Fitting an antibody to a charged helix on a bacterial rhodanese domain

An arginine-rich surface poses two chemical problems at once: its charges must trade water for suitable partners, and the hydrocarbon stems beneath them need nonpolar cover. This site, on a bacterial rhodanese domain-containing protein, combined three arginines and a tryptophan on one helix with an aspartate in the following loop. The binder was an antibody Fv, and residues are numbered sequentially along each chain shown. All structures were computed, and every binding outcome was inferred from them rather than measured.

Target sequence: MNILNWLPFGKVPEITVKQLNKTIDHVQILDVRTALEFRQSHIKGAINLPITQFNSAHIAKLNLDPTRPVVTICLSAHRSIPATRQLNKMNFNASQLQGGMREWWRRDQPCVKGD

Starting design: VH: QVQLTESGPGLVAPSQSLSITCTVSGFSGISYLDHWVRQPPGKGLEWLVVIFPNDDIDYNSALKSRLSISKDNSKSQVFLKMNSLQTDDTAMYYCARLQGRDYWGQGTTLTVSS VL: DIELTQSPATLSVTPGDSVSLSCRASQSIDDSLHWYQQKSHESPRLLIKYTDELESGIPSRFSGSGSGTDFTLSINSVETEDFGMYFCQQSYSDTYTFGGGTKLEIK

Predicted starting complex, target first:
């Protein structure tokens, strides 16, 4: 296993906030921030799996549909880099949200609180 | 229904500090950005500060040294503080929330006069 | 810092006229330009977000256009309720700068 694949830098597939909004009913949103960060503000319908728990066993328990794209989200599109790589290594079609939750907030997109 | 209400001191002497409270009602389970904006009499809008759902803060760069912002989530309140007030800080002060649809308070007037 | 320059400062029109208000940014802000209306003694109200997205409940006589540095708010057939101040605002940078405003007044 290449240790560099877990570092929060390098290129992964991305989508913009505008692109996510166009496809939001057709994607699975995976938020890799902490449970506390998720409860404070997240995208409606997102699933939380913190990056510290991000392994194949925990991913399998999510029962993600492998035929639907996965969009990974963190605060600023850094923690989601290794998550996106792991999902693509597992043959999902994964991209991260460009700019993460900060960009979602800056573009005035809807959010919810809680679990 | 959503309401934002500003409350503040109204009249303050120069060199003193301002504390204004924004009280929010009618929101449940929705997170948003909390902005403060001011408008001097007969003049345009000046953006002051925003606090994000994660408590990150961005300031108007010219006023950053005099501004602070905080929240009390248990009371649904946002607080603006401004130090070293001068007469040109006289303005209407608004709180606003921007998540999908904008929400503004009615504003509270601050007069800085000796 | 990003500056927004609005022109003209004042625009005097008769109800039924069509008008355009200009907002120019000191650098490219992509589409991150928003338009607000403020009537006398009222709080501001969002009309258009992200250049051309008409806000819910805003009459279709309002429209926005532009990109990069040059943006326009158009009002087709001004009604008496449209008189007031119009401000542009950018959300491209971490400072949410407003323009200086255009006053739309009856001729």
């Amino acid at each position: 296993m290449n240790i560099l694949n877990w570092l929060p830098f390098g290129k992964v597939p991305e989508i913009t906030v505008k692109q996510l909004n166009k496809t939001i009913d057709h994607v699975q949103i995976l938020d890799v921030r902490t449970a506390l960060e998720f409860r404070q503000s997240h995208i409606k319908g997102a699933i939380n799996l913190p990056i510290t728990q991000f392994n194949s066993a925990h991913i399998a328990k999510l029962n993600l549909d492998p035929t639907r794209p996965v969009v990974t989200i963190c605060l600023s599109a850094h923690r989601s880099i290794p998550a996106t790589r792991q999902l693509n290594k597992m043959n999902f079609n994964a991209s991260q949200l460009q700019g993460g939750m900060r960009e979602w907030w800056r573009r005035d997109q809807p959010c919810v609180k809680g679990d | 229904q959503v309401q934002l209400t500003e409350s503040g001191p109204g009249l303050v002497a120069p060199s003193q500090s301002l504390s204004i409270t924004c009280t929010v009602s009618g929101f449940s389970g929705i997170s948003y950005l909390d902005h403060w904006v001011r408008q001097p009499p007969g003049k345009g809008l000046e953006w002051l500060v925003v606090i994000f759902p994660n408590d990150d803060i961005d300031y108007n760069s010219a006023l950053k040294s005099r501004l602070s912002i905080s929240k009390d989530n248990s009371k649904s309140q946002v607080f603006l503080k401004m130090n070293s007030l001068q007469t040109d800080d006289t303005a209407m002060y608004y709180c606003a929330r921007l998540q999908g649809r904008d929400y503004w308070g009615q504003g509270t007037t601050l007069t800085v006069s000796s | 810092d990003i500056e927004l320059t609005q022109s003209p400062a004042t625009l005097s029109v008769t109800p039924g006229d069509s008008v355009s208000l200009s907002c120019r940014a000191s650098q490219s802000i992509d589409d991150s330009l928003h338009w607000y209306q403020q009537k006398s003694h009222e709080s501001p109200r969002l009309l258009i977000k992200y250049t051309d997205e008409l806000e819910s409940g805003i009459p279709s006589r309002f429209s926005g256009s532009g990109s990069g540095t040059d943006f326009t708010l158009s009002i087709n057939s001004v009604e008496t309720e449209d008189f007031g101040m119009y401000f542009c605002q950018q959300s491209y940078s971490d400072t949410y700068t407003f323009g200086g405003g255009t006053k739309l007044e009856i001729k």

In the starting model, heavy-chain Leu33, Phe52, Pro53 and Asn54 gathered around target Trp105. Heavy-chain Asp56 and Asp58 paired with target Arg102, light-chain Asp94 with Arg102 and Arg106, and light-chain Asp31 with Arg107. This design served as the current lead, the one against which a candidate was built and compared.

From what the model says, heavy-chain P53Y likely diminished binding severely. The proline had rested against target Ser41 and Trp105, whereas the tyrosine candidate could not be placed on the target with confidence. A compact ring that restrains the CDR-H2 backbone may have been hard to replace with a long aromatic side chain. Proline was retained.

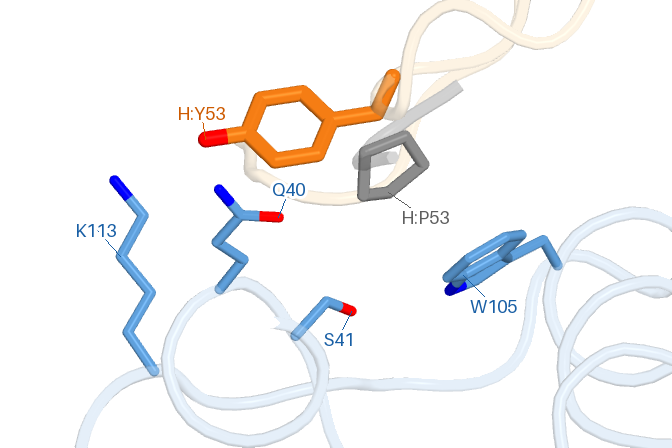
Heavy-chain P53Y near target Gln40, Ser41, Trp105 and Lys113, with the old side chain gray, the new one orange and target residues blue. These views use one predicted model apiece and draw its polar contacts as dashes; some don't hold up in repeat predictions, and the text doesn't count them.

Heavy-chain S31N left the antibody a stronger predicted binder. Serine had hydrogen-bonded to target Ser41 and lain against Lys113. Asparagine kept that bond, added one to the backbone of Gln109, and packed against Trp105 and Cys111, suggesting that its longer amide could bridge more of the site. Elsewhere, heavy-chain Ile30 took up the Lys113 contact and Leu33 reached Arg106, while light-chain Tyr96 replaced Tyr92 and Ser93 as a hydrogen-bond partner of Arg106. This candidate became the current lead.

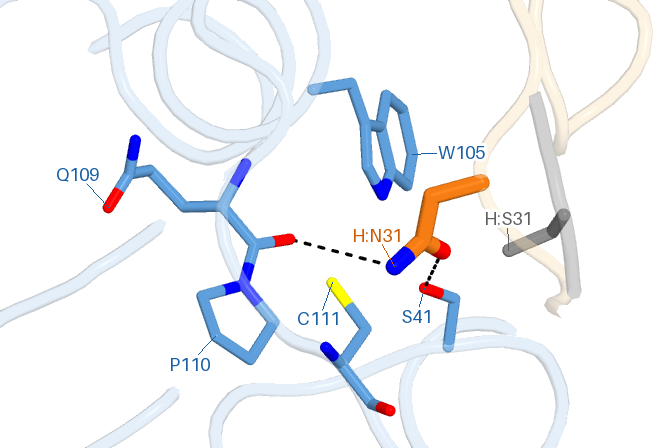
Heavy-chain S31N with target Ser41, Trp105, Gln109, Pro110 and Cys111, the old binder laid onto the new pose.

The modelled interface after heavy-chain L98R was plausibly more stable. Leucine at this CDR-H3 position had made no lasting contact with the target. Arginine packed against target Asp108 and formed a salt bridge with it, and the backbone of heavy-chain Gly100 gained a hydrogen bond to the same residue. A long cation apparently suited this acidic spot on a largely basic surface. The substitution was carried forward.

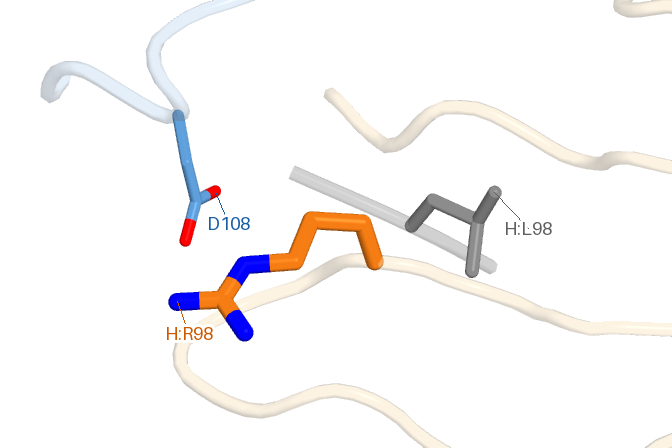
Heavy-chain L98R beside target Asp108.

Heavy-chain N54D likely reduced binding sharply, according to the model. Both asparagine and aspartate packed against target Trp105, so the contacts did not explain the loss. One possibility is that a carboxylate paid more than a neutral amide to shed water beside the indole ring, especially in a loop already carrying two aspartates. Asparagine stayed.

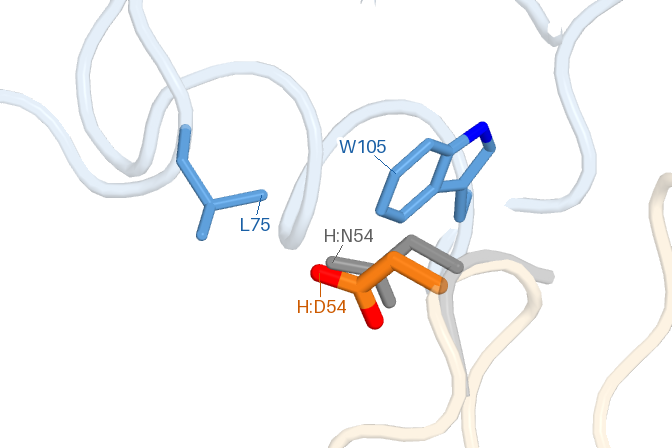
Heavy-chain N54D with target Leu75 and Trp105.

Heavy-chain I30P yielded an about equally good binder in the prediction. Proline lay against target Lys113 as isoleucine had, so either nonpolar side chain seemed adequate at this part of CDR-H1. The backbone of heavy-chain Pro53 gained a hydrogen bond to target Gln40, while light-chain Asp94 lost its salt bridge to Arg102. The current lead kept isoleucine.

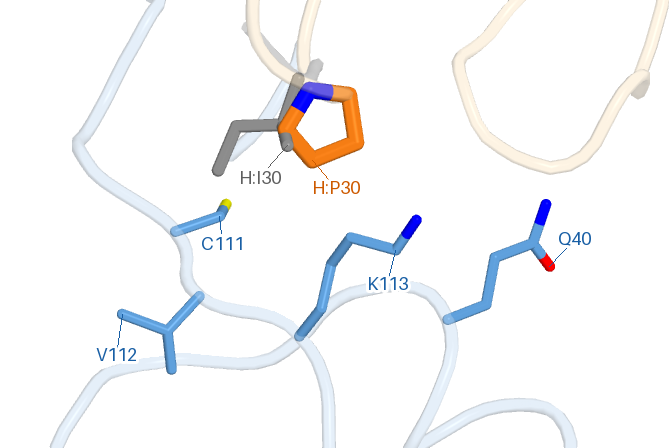
Heavy-chain I30P with target Gln40, Cys111, Val112 and Lys113.

With heavy-chain N31G, F52W and Q99G and light-chain Y96F together, the computed interface was plausibly more stable. Trp52 covered target Arg102, Trp105 and Arg106, as phenylalanine had, but offered a broader ring for aromatic packing and cation–π interactions. Gly31 gave up the asparagine's hydrogen bond to Ser41 and its packing on Cys111, and Gly99 only grazed Asp108, like the glutamine before it. Light-chain Phe96 lacked the hydroxyl that had bonded to Arg106, but the backbones of light-chain Ser91 and Ser93 now engaged that arginine. The gain could not be assigned to any one substitution, and all four entered the current lead.

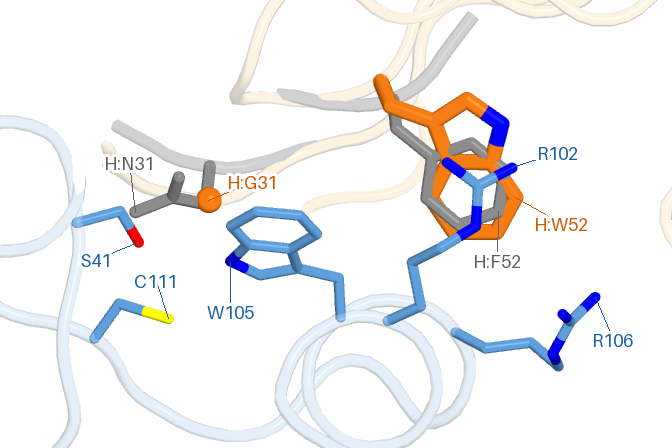
Heavy-chain F52W and N31G with target Ser41, Arg102, Trp105, Arg106 and Cys111.

The model suggested that light-chain S32K had little or no effect on binding. Serine had scarcely reached target Arg107. Lysine formed a salt bridge with Glu103 and packed against Arg106, but it also brought positive charge close to Arg107, and light-chain Ser93 lost its backbone bond to Arg106. These costs may have cancelled the new ion pair, and lysine was not adopted.

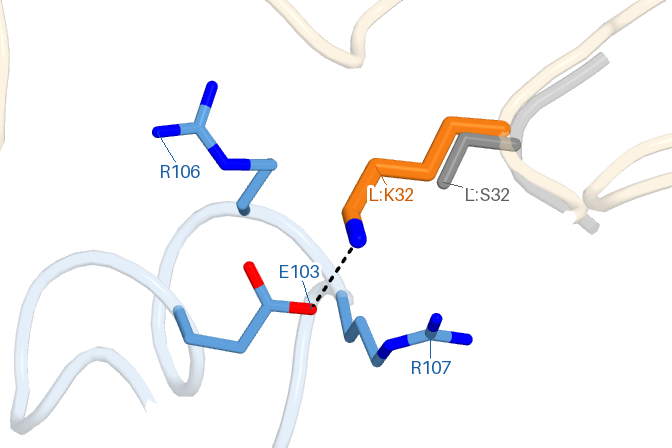
Light-chain S32K with target Glu103, Arg106 and Arg107.

Heavy-chain G99E made the antibody a weaker predicted binder. Neither residue did more than brush target Asp108, so no lost contact accounted for the result. Glutamate may have been repelled by that aspartate, or the loop may have benefited from the flexibility of glycine. Gly99 remained.

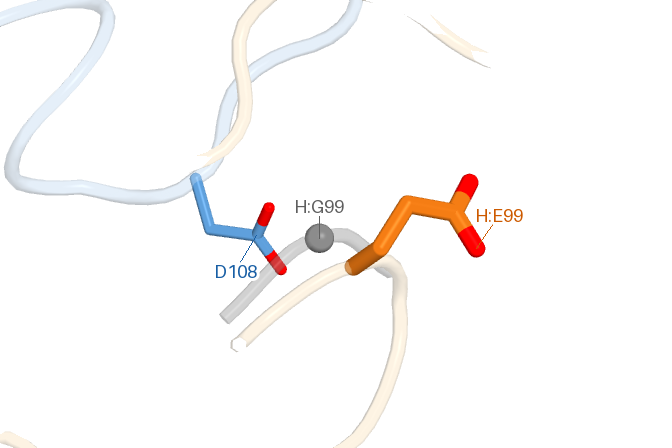
Heavy-chain G99E beside target Asp108.

The predicted interface after heavy-chain G31Y was plausibly less stable. Glycine had only skimmed target Ser41, Trp105 and Cys111, whereas tyrosine hydrogen-bonded to the backbone of Gln40 and packed against Ser41, Cys111 and Val112. Light-chain Ser91 also gained packing on Arg106. However, heavy-chain Ile30 lost its hold on Val112 and Lys113. The position had accommodated serine, asparagine and glycine, but an aromatic ring seemingly made its contacts at a neighbor's expense. The candidate was set aside.

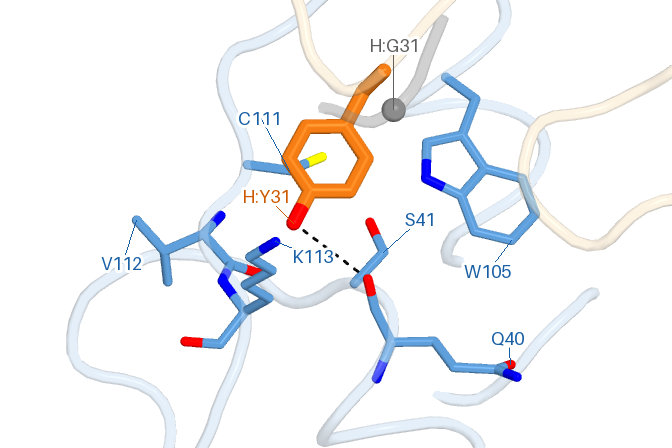
Heavy-chain G31Y with target Gln40, Ser41, Trp105, Cys111, Val112 and Lys113.

By the model's account, heavy-chain P53K likely weakened binding greatly. Proline had packed against target Trp105, and with lysine no reliable bound arrangement emerged. Since a flexible cation had now fared as poorly as an aromatic ring, the likeliest requirement was the proline's own compact shape or backbone restraint. The current lead was unchanged.

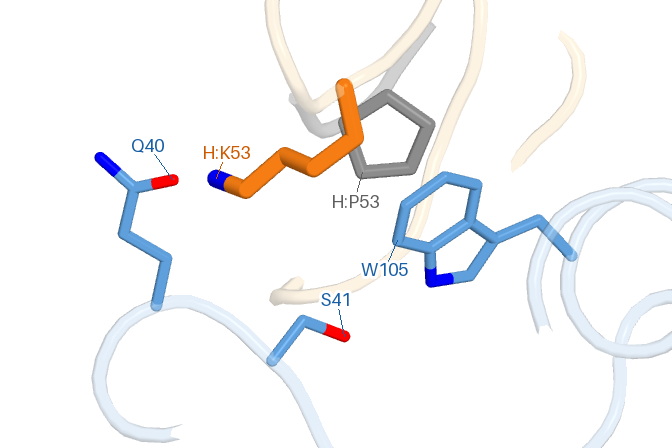
Heavy-chain P53K near target Gln40, Ser41 and Trp105.

Heavy-chain W52D produced a far weaker binder in the prediction. Tryptophan had spanned target Arg102, Trp105 and Arg106, but aspartate touched only Trp105 and paired with neither arginine. Heavy-chain Asp56 lost its salt bridge to Arg102 and Arg98 its packing on Asp108. New contacts from heavy-chain Leu33 to Arg106, and from Asn54 to Arg33 and the backbone of Glu37, did not compensate. This patch appeared to need broad cover more than another negative charge, and tryptophan was kept.

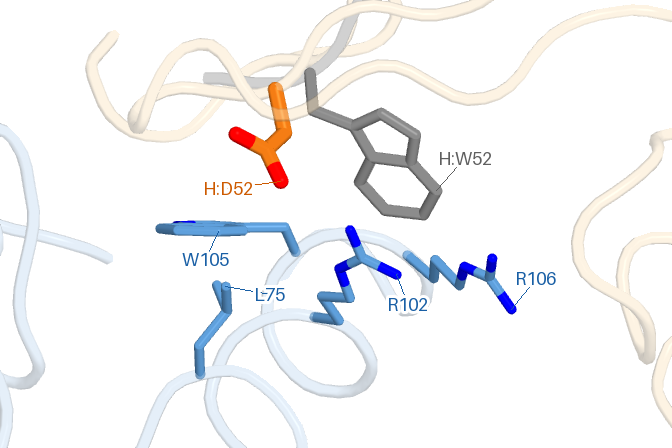
Heavy-chain W52D with target Leu75, Arg102, Trp105 and Arg106.

After heavy-chain D56S and G99L and light-chain D31R and Y50W, the modelled interface was plausibly much less stable. Ser56 reduced a salt bridge with target Arg102 to a hydrogen bond, while Leu99 added packing on Asp108. Light-chain Arg31 found no steady partner where aspartate had paired with Lys18 and Arg107. Trp50 packed on Arg106 and Arg107 but lacked the tyrosine's bond to the Arg106 backbone, and light-chain Ser93 also lost its bond to that residue. The lost charge pairing was a reasonable but unisolated explanation. None of the four was kept.

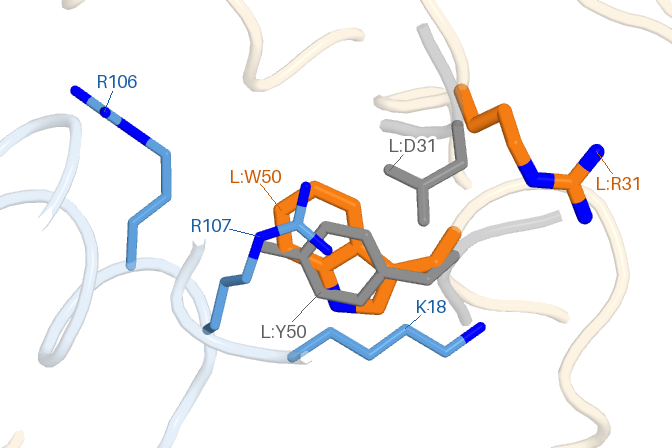
Light-chain Y50W and D31R with target Lys18, Arg106 and Arg107.

The model indicated that heavy-chain W52M and G99N with light-chain Y50E and Y92R likely diminished binding greatly. Met52 still met target Arg102 and Arg106 but no longer packed on Trp105. Light-chain Glu50 exchanged the tyrosine's packing and hydrogen bond for a salt bridge to Arg107, and Arg92 lost the tyrosine's faint contact with Arg106. Heavy-chain Asn99 bonded to Asp108 through its backbone, and heavy-chain Asp58 took over the Arg106 salt bridge from light-chain Asp94. The new polar contacts may have been poor compensation for lost aromatic surface, although the effects could not be separated. The current lead stood.

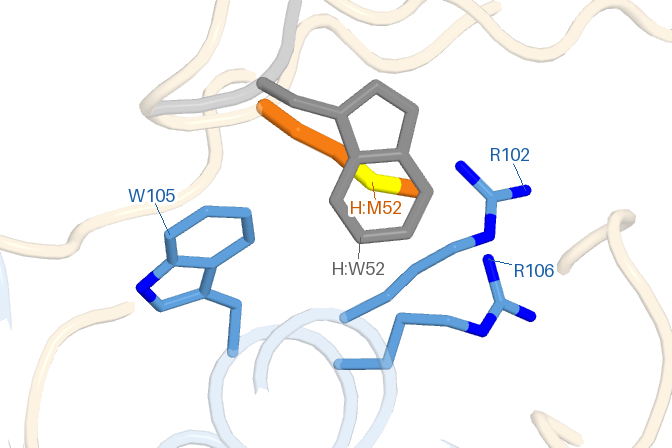
Heavy-chain W52M with target Arg102, Trp105 and Arg106.

Heavy-chain P53L, D56W and G100S with light-chain Y50Q left the antibody a much weaker predicted binder. The original residues had engaged target Trp105, Arg102, Asp108 and the Arg106–Arg107 pair, respectively. The candidate had no trustworthy placement, so its contacts could not be read. Losing Pro53 might have sufficed, given the earlier single substitutions, but the other three could also have contributed. All were discarded.

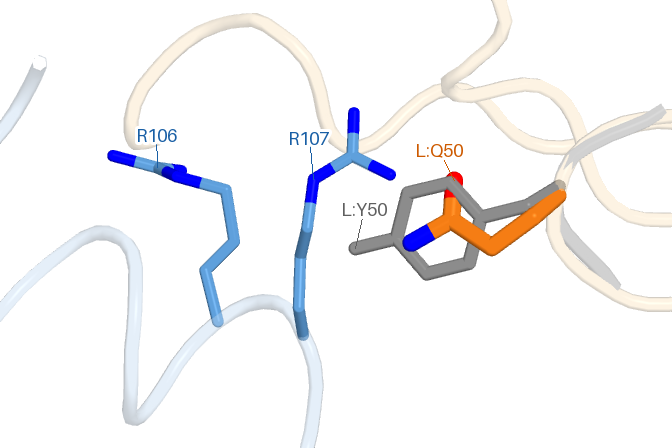
Light-chain Y50Q with target Arg106 and Arg107, the candidate laid onto the earlier design's pose.

The computed interface after light-chain Y50V was plausibly far less stable. Valine still packed against target Arg107 but could not make the tyrosine's hydrogen bond to the backbone of Arg106. Heavy-chain Gly100 lost its bond to Asp108, and CDR-H1 rearranged its contacts: Ile30 left Val112 and Lys113, while Gly29, Gly31 and Tyr32 engaged Cys111 or Lys113. The tyrosine's ring and hydroxyl may therefore have helped seat the whole Fv. Tyrosine was retained.

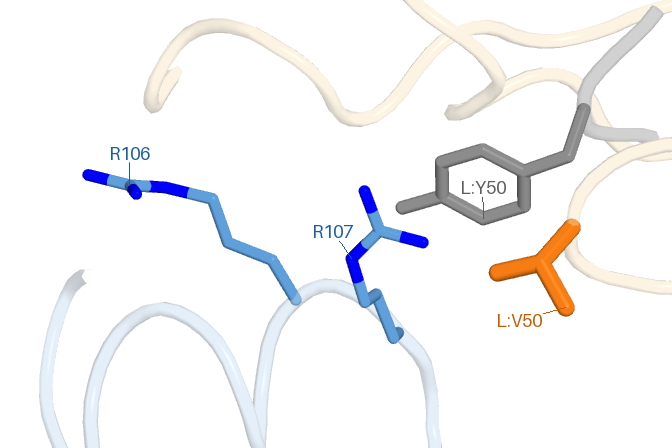
Light-chain Y50V with target Arg106 and Arg107.

From what the model says, heavy-chain N54F and D56Y with light-chain S91D and D94T likely impaired binding severely. Phe54 left target Trp105 for Leu36, Glu37 and Gln40, and Tyr56 traded the Arg102 salt bridge for a hydrogen bond to Glu37 and packing on Leu75. Light-chain Asp91 formed a salt bridge with Arg106 in place of a backbone bond, but Thr94 surrendered the salt bridges to both Arg102 and Arg106. Heavy-chain Arg98 also lost its packing on Asp108. Together, the substitutions seemed to exchange central contacts for peripheral ones, and they were not adopted.

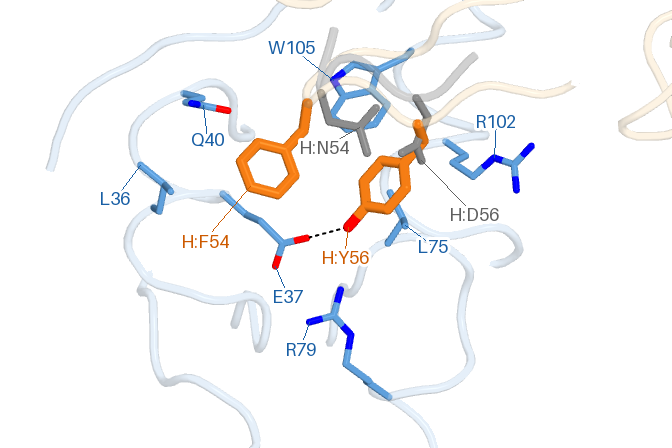
Heavy-chain N54F and D56Y with target Leu36, Glu37, Gln40, Leu75, Arg79, Arg102 and Trp105.

The best design overall differed from the start by heavy-chain S31G, F52W, L98R and Q99G and light-chain Y96F. It was predicted to bind far better than the starting design, with a confidently modelled interface.

Final design: VH: QVQLTESGPGLVAPSQSLSITCTVSGFSGIGYLDHWVRQPPGKGLEWLVVIWPNDDIDYNSALKSRLSISKDNSKSQVFLKMNSLQTDDTAMYYCARRGGRDYWGQGTTLTVSS VL: DIELTQSPATLSVTPGDSVSLSCRASQSIDDSLHWYQQKSHESPRLLIKYTDELESGIPSRFSGSGSGTDFTLSINSVETEDFGMYFCQQSYSDTFTFGGGTKLEIK

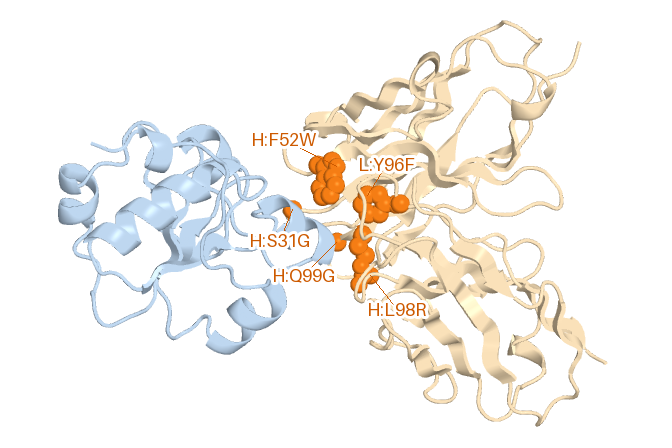
The whole final complex, with the target pale blue, the binder pale orange and side chains that differ from the start as orange spheres.

The predictions favored a broad aromatic at heavy-chain 52 across target Arg102, Trp105 and Arg106, with Leu33, Pro53 and neutral Asn54 completing the cover of Trp105. Around this core, the preferred designs kept aspartates at heavy-chain 56 and 58 and light-chain 31 and 94 for the basic residues, although these were either untested or changed only in combination. Target Asp108 was best served by arginine at heavy-chain 98 and the backbone of Gly100. Light-chain Tyr50 supplied both a ring for Arg107 and a hydroxyl for the Arg106 backbone, and the backbones of light-chain Ser91 and Ser93 also held Arg106. A small residue at heavy-chain 31 left nonpolar Ile30 against target Cys111, Val112 and Lys113. The predictions disfavored replacing heavy-chain Pro53, shrinking light-chain Tyr50, placing an aromatic at heavy-chain 31, or putting an acid at heavy-chain 52, 54 or 99. Even on this basic surface, negative charge appeared useful only where it met a cation directly and did not displace aromatic packing.